The site on this target, a cation transporter from Thermaceae (possibly just one domain of it), posed a mixed chemical problem. Its strands exposed aromatic and aliphatic side chains beside a pair of glutamates, so a binder had to cover a greasy surface while accommodating negative charge. All structures and effects described here were computed, and none rests on a binding measurement.

Target sequence: MTPETSIRVGYLAVSGLTCADCAEEVQEALLEAEGVRMAAVFPEEGLAAVAYAPKITRRANLLLLVKAAAITHGRDYQAGWMGSRRMLGGEE

Starting nanobody, numbered sequentially along the chain like the target: QVQLVESGGGLVQPGGSLRLSCAASGSTSGIVKMGWYRQAPGEQRESVASMILGVPPFYADSVKGRFTISRDNAKNTVALQMNSLKPEDTAVYYCHAETYVGRRQYSYWGQGTQVTVSS

A model of the two together, with the target as the first chain:
Amino acid sequence: MTPETSIRVGYLAVSGLTCADCAEEVQEALLEAEGVRMAAVFPEEGLAAVAYAPKITRRANLLLLVKAAAITHGRDYQAGWMGSRRMLGGEE
Amino acid sequence: QVQLVESGGGLVQPGGSLRLSCAASGSTSGIVKMGWYRQAPGEQRESVASMILGVPPFYADSVKGRFTISRDNAKNTVALQMNSLKPEDTAVYYCHAETYVGRRQYSYWGQGTQVTVSS
Repeated sequence: MTPETSIRVGYLAVSGLTCADCAEEVQEALLEAEGVRMAAVFPEEGLAAVAYAPKITRRANLLLLVKAAAITHGRDYQAGWMGSRRMLGGEE
Repeated sequence: QVQLVESGGGLVQPGGSLRLSCAASGSTSGIVKMGWYRQAPGEQRESVASMILGVPPFYADSVKGRFTISRDNAKNTVALQMNSLKPEDTAVYYCHAETYVGRRQYSYWGQGTQVTVSS
């Protein structure tokens, strides 16, 4: 049996998603981090949700990846950390 | 694939209330967002309210304080309580769900339910 890695869902407040490709750019950037299982971006709500393993990657790295994507694509979007919750086991 | 079934639309007088309900069935484990959009004749479809897992609900400014979205995660149902209805709320209301599978996003829509607010 493979050891289970603890997974959390991190929530990022994301602003400046004003272009057609901006949400996809943020999603792709987050998925590049090791230990990110899923990344969903909701531009109308100004929100991203990231399922990740905190033992493999940290919230600061996720924020830096969004900032790097904005620089790479010449955009003004940015992200801030809103919080996280445990994904498995049903606790919130 | 997700199927959405709506109920609760109808005709109501200004100031009245209606409660819309939507049940999701099928491959529901991947649903990350459920919500409601509406479309009035001659207008584009607009977001009304949504729930994303783990965050407070989102509301369009035009319905804040009058509409309340709620979700029963165990039943994969979403409801929209609409109070203090105005003629401007007249529209077809669509249940909407989003899923993610890998990097692919899928949207699912209900058939729509008519809400008419008329004196």

In the starting model, the binder's Val32 and Lys33 (CDR1) rested on target Phe42, and Lys33 formed a salt bridge with target Glu45. Framework Tyr37 hydrogen-bonded to target Glu44. In CDR2, Ser50, Ile52 and Phe58 gathered around target Glu45, with Ile52 also reaching Phe42 and Leu47, while Leu53 and Val55 met target Tyr11. In CDR3, Tyr100 lay on target Met38 and Ala40, and Arg103 on target Leu31. All mutations below are in the binder, and each mutant was built on and compared with the best design so far.

The consequence of L53M/P56F, both in CDR2, was stronger predicted binding. Leu53 had offered a backbone hydrogen bond to target Tyr11, whereas Met53 packed against target Val9, Tyr11 and Ala49. Pro56 had made no stable contact, but Phe56 covered target Tyr11, Leu47 and Met82. The pose shifted, adding CDR1 and CDR3 contacts and breaking the Ser50 hydrogen bond. Greater burial of nonpolar surface probably explained the gain, and both mutations were carried forward.

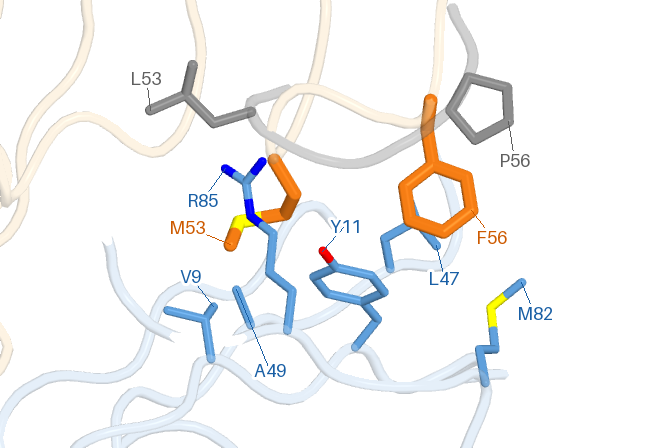
L53M/P56F near target Val9, Tyr11, Leu47, Ala49 and Met82, with old side chains gray, new ones orange and target residues blue. Here and below, any dashes link polar atoms that lie close in one sampled model; the text goes by what most predictions agree on, which may be fewer bonds.

In the V32T/M53A mutant, predicted recognition of the target was far poorer. Thr32 kept Val32's contact with target Met38 but traded Phe42 for Ala40. Ala53 reached only target Tyr11, losing Val9 and Ala49, and binder Tyr100 left Phe42. A more polar residue and a shorter one plausibly left hydrophobic surface uncovered. The pair was discarded.

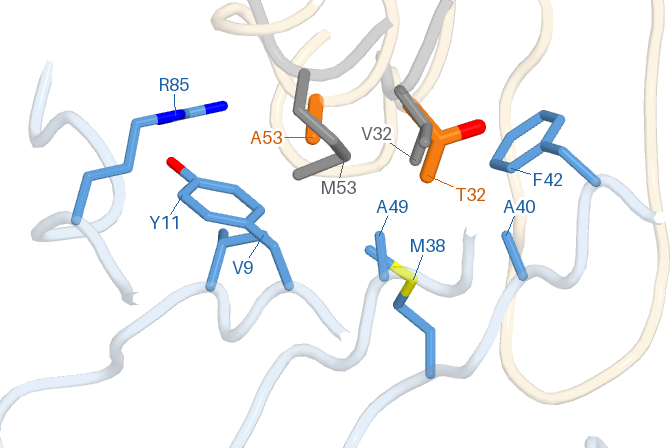
V32T/M53A near target Val9, Tyr11, Met38, Phe42 and Ala49.

With M53L/G54D in place, the target was predicted to be engaged about as well as by the best design so far. Leu53 retained target Tyr11 and Ala49, though not Val9, and Asp54 grazed target Arg85 where glycine had no lasting contact. Leucine appeared an adequate substitute for methionine, but the mutant was not adopted.

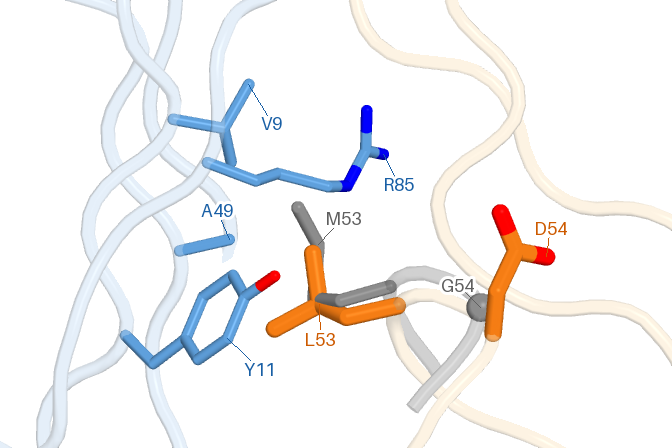
M53L/G54D near target Val9, Tyr11, Ala49 and Arg85.

G30E/K33Y, in CDR1, greatly weakened predicted binding, and no reliable pose emerged. Gly30 had made no stable contact, whereas Lys33 had bridged to target Glu45 and leaned on Phe42. Tyrosine cannot supply that positive charge, which was the likelier cause, although Glu30 may have contributed.

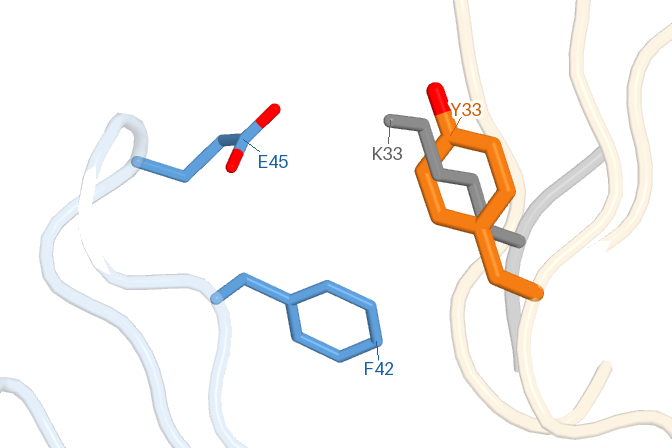
K33Y beside target Phe42 and Glu45.

For F56I/R103S, modelled recognition was much poorer, and the binder could not be placed with confidence. Isoleucine is hydrophobic but lacks the flat ring that had spanned target Tyr11, Leu47 and Met82. Serine removed the long CDR3 side chain lying along target Gln27 and Leu31. Either loss could have been responsible.

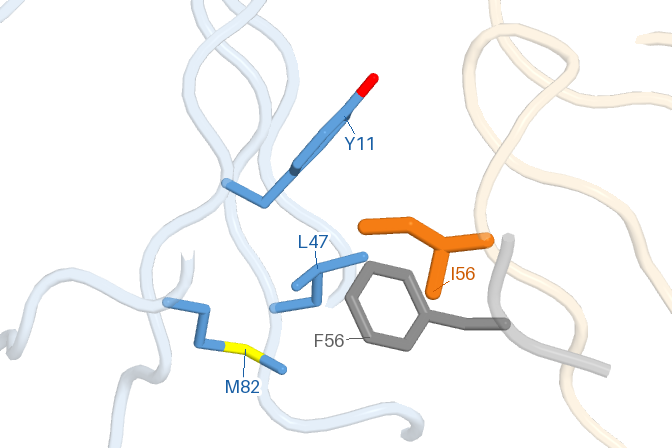
F56I beside target Tyr11, Leu47 and Met82.

With S29N/M53V, the target was engaged far less well in the prediction, again without a dependable pose. Ser29 had only brushed target Met87, so suspicion fell on Val53, which may have been too short to follow methionine across target Val9, Tyr11 and Ala49.

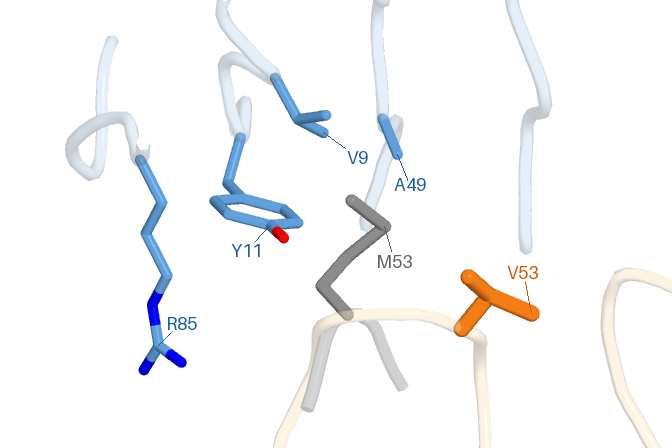
M53V near target Val9, Tyr11 and Ala49.

The result of S29I/E98Q was weaker predicted binding. Ile29 lost serine's marginal contact with target Met87, while Gln98 in CDR3 settled on target Phe42, which glutamate had scarcely reached. Elsewhere, binder Met53, Val55 and Tyr100 lost their contacts with target Val9, Tyr11 and Phe42, respectively. These losses may have outweighed the local gain, and the mutant was set aside.

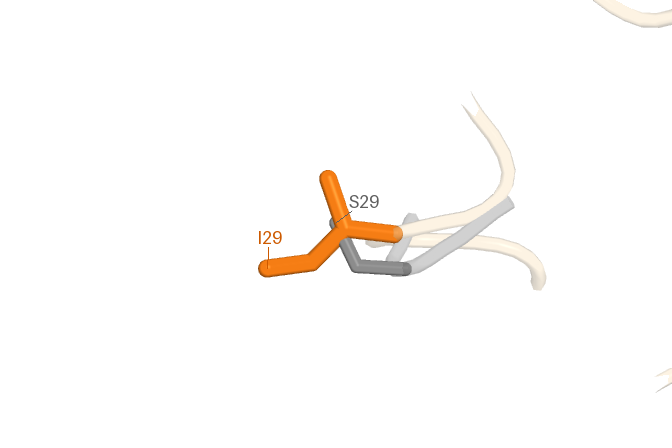
S29I, with the old binder laid onto the new pose and no target residue close enough to draw.

In the CDR3 mutant G102Y/R103I, computed recognition was far poorer and yielded no trustworthy pose. Gly102 had made backbone-to-backbone hydrogen bonds with target Arg37 and Ala39, a close approach that a bulky ring might obstruct. Isoleucine, shorter and branched, may also have failed to replace Arg103 against target Gln27 and Leu31.

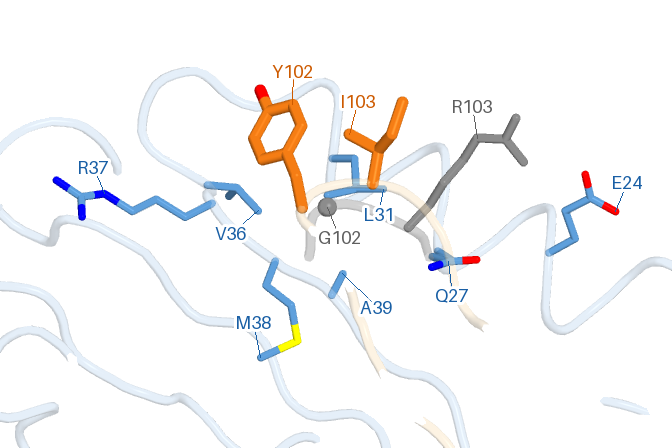
G102Y/R103I near target Gln27, Leu31, Arg37 and Ala39.

With M53L/F56K, predicted engagement fell far below that of the best design so far, and the pose was unresolved. Because Leu53 had been tolerated earlier, Lys56 was the probable cause. It put a charge where a ring had covered target Tyr11, Leu47 and Met82.

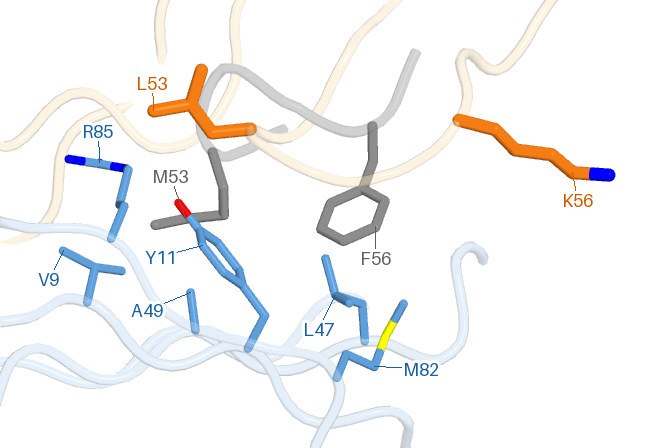
M53L/F56K near target Tyr11, Leu47, Ala49 and Met82.

G30N/I52D sharply weakened predicted binding and left no credible pose. Gly30 had no steady partner, but Ile52 had sat against target Phe42, Glu45 and Leu47. Aspartate there would be expected both to remove hydrophobic packing and to repel the glutamate.

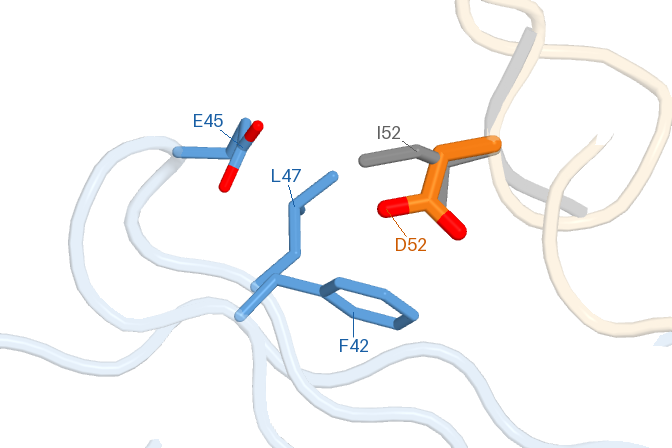
I52D beside target Phe42, Glu45 and Leu47, with the mutant laid onto the earlier design's pose.

In the G54D/P57T mutant, predicted recognition was better. Neither CDR2 position held a stable target contact before or after, so local contacts did not explain the result. The pose shifted, restoring the hydrogen bonds from binder Tyr37 to target Glu44 and from binder Ser50 to target Glu45, at the cost of some packing by Val32, Met53 and Val55. Altered loop geometry was a possible cause. Both mutations were carried forward.

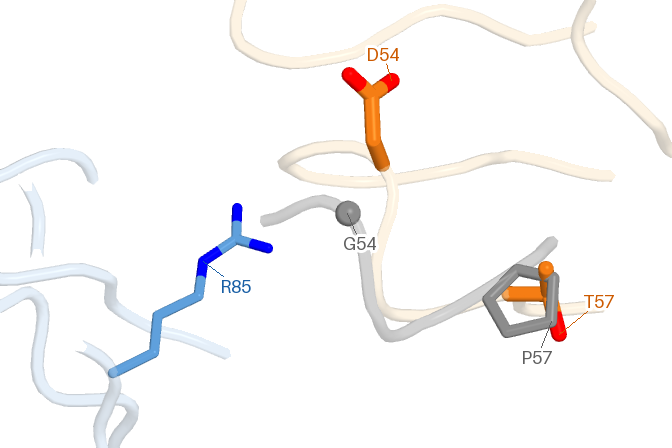
G54D/P57T with target Arg85.

With F56D/F58H, modelled engagement was far worse than for this new best design. Asp56 kept target Leu47 but lost Tyr11 and Met82, and His58 gave up phenylalanine's packing on target Glu45 and Leu47. The binder moved, regaining some packing but breaking the Lys33 salt bridge and the Tyr37 hydrogen bond. Polar replacements seemed ill suited to this largely nonpolar patch.

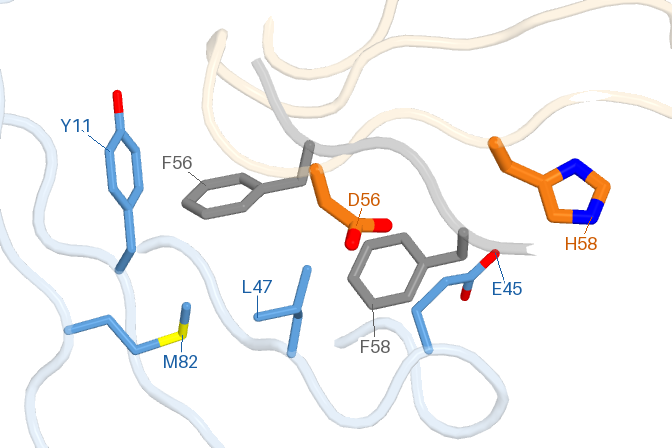
F56D/F58H near target Tyr11, Glu45, Leu47 and Met82.

The consequence of S50K/Y100R was much weaker predicted binding. Lys50 replaced serine's hydrogen bond to target Glu45 with a salt bridge. Arg100 kept tyrosine's contacts with target Met38, Ala39 and Ala40 and added a hydrogen bond to Gln27, while binder Arg103 paired with target Glu28. However, binder Tyr37 left target Glu44, and binder Phe58 left target Leu47. Those losses, or the cost of partly burying new charges, may have outweighed the added polar bonds.

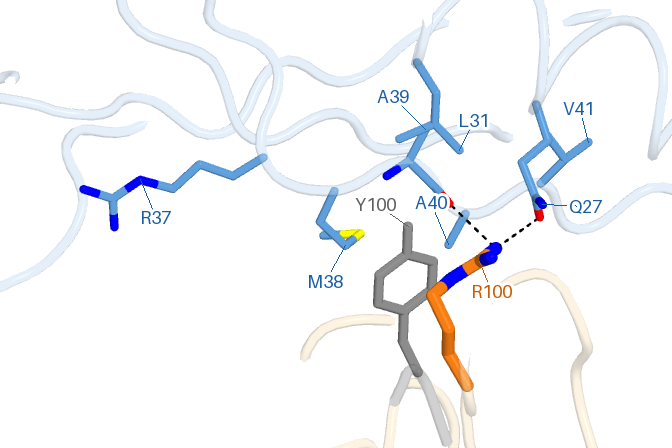
Y100R near target Gln27, Met38, Ala39 and Ala40.

In the Y100F/G102N mutant, recognition was predicted to improve. Phe100 gave up tyrosine's hydrogen bond to the backbone of target Ala39 and its contact with Ala40, but stayed on Met38 and Ala39 and reached Leu31. Gly102 had by now lost its target contacts, and Asn102 made no stable ones. A wholly nonpolar ring may have fitted better here, although the mutations were not tested separately. Both were kept.

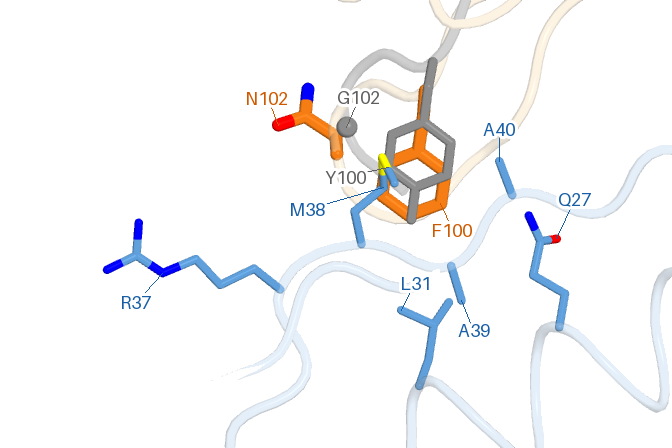
Y100F/G102N near target Leu31, Met38, Ala39 and Ala40.

With K33D/Q105A, predicted engagement was far worse, and no convincing pose was found. Asp33 reversed the charge facing target Glu45. Ala105, in CDR3, removed a glutamine that had packed on target Ala40 and hydrogen-bonded to Gln27 and the Val41 backbone. Both changes were plausibly harmful.

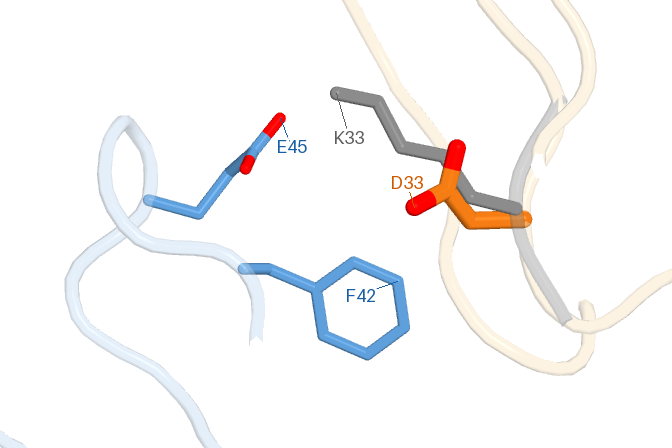
K33D beside target Phe42 and Glu45, with the mutant laid onto the earlier design's pose.

G30S/Y106D roughly preserved predicted binding. Neither position, in CDR1 and CDR3 respectively, had a steady target contact before or after, consistent with the lack of effect. The mutations were not retained.

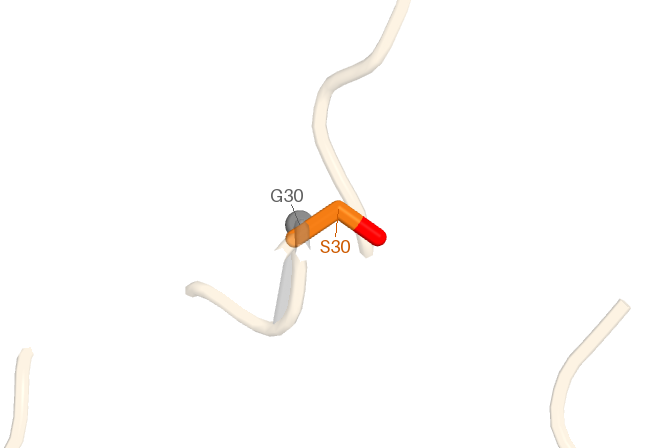
G30S, with no target residue close enough to draw.

The best design overall carried L53M/G54D/P56F/P57T/Y100F/G102N. It had a confidently modelled interface and was predicted to bind far better than the starting nanobody.

Final sequence: QVQLVESGGGLVQPGGSLRLSCAASGSTSGIVKMGWYRQAPGEQRESVASMIMDVFTFYADSVKGRFTISRDNAKNTVALQMNSLKPEDTAVYYCHAETFVNRRQYSYWGQGTQVTVSS

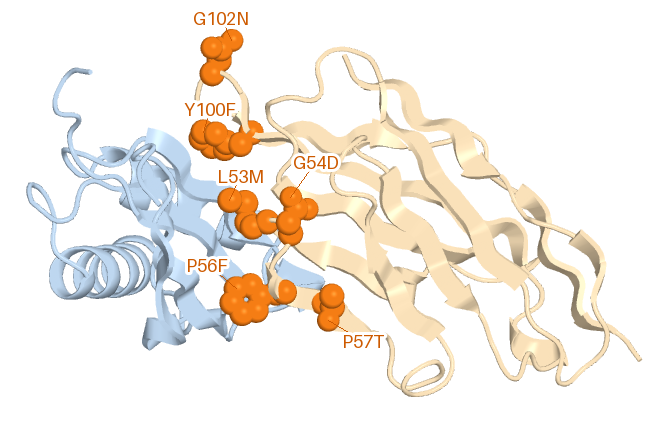
The whole final complex, with the target pale blue, the binder pale orange and side chains that differ from the start as orange spheres.

Although every mutant carried paired changes, the predictions favored a consistent chemistry. Across target Tyr11, Leu47, Ala49 and Met82, they favored methionine or leucine at binder position 53 and phenylalanine at 56. Binder Val32, Ile52 and Phe58 continued this nonpolar cover toward target Phe42, and Phe100 covered target Leu31, Met38 and Ala39, with Arg103 alongside. Polar partners completed the interface: binder Lys33 and Ser50 for target Glu45, Tyr37 for target Glu44, and Gln105 for target Gln27 and the Val41 backbone. The predictions argued against short side chains at 53 and 103, charges at 52 and 56, and loss of the positive charge at 33. Extra salt bridges were not in themselves a gain, whereas changes at 54 and 57 showed that residues without steady contacts could still influence the modelled fit.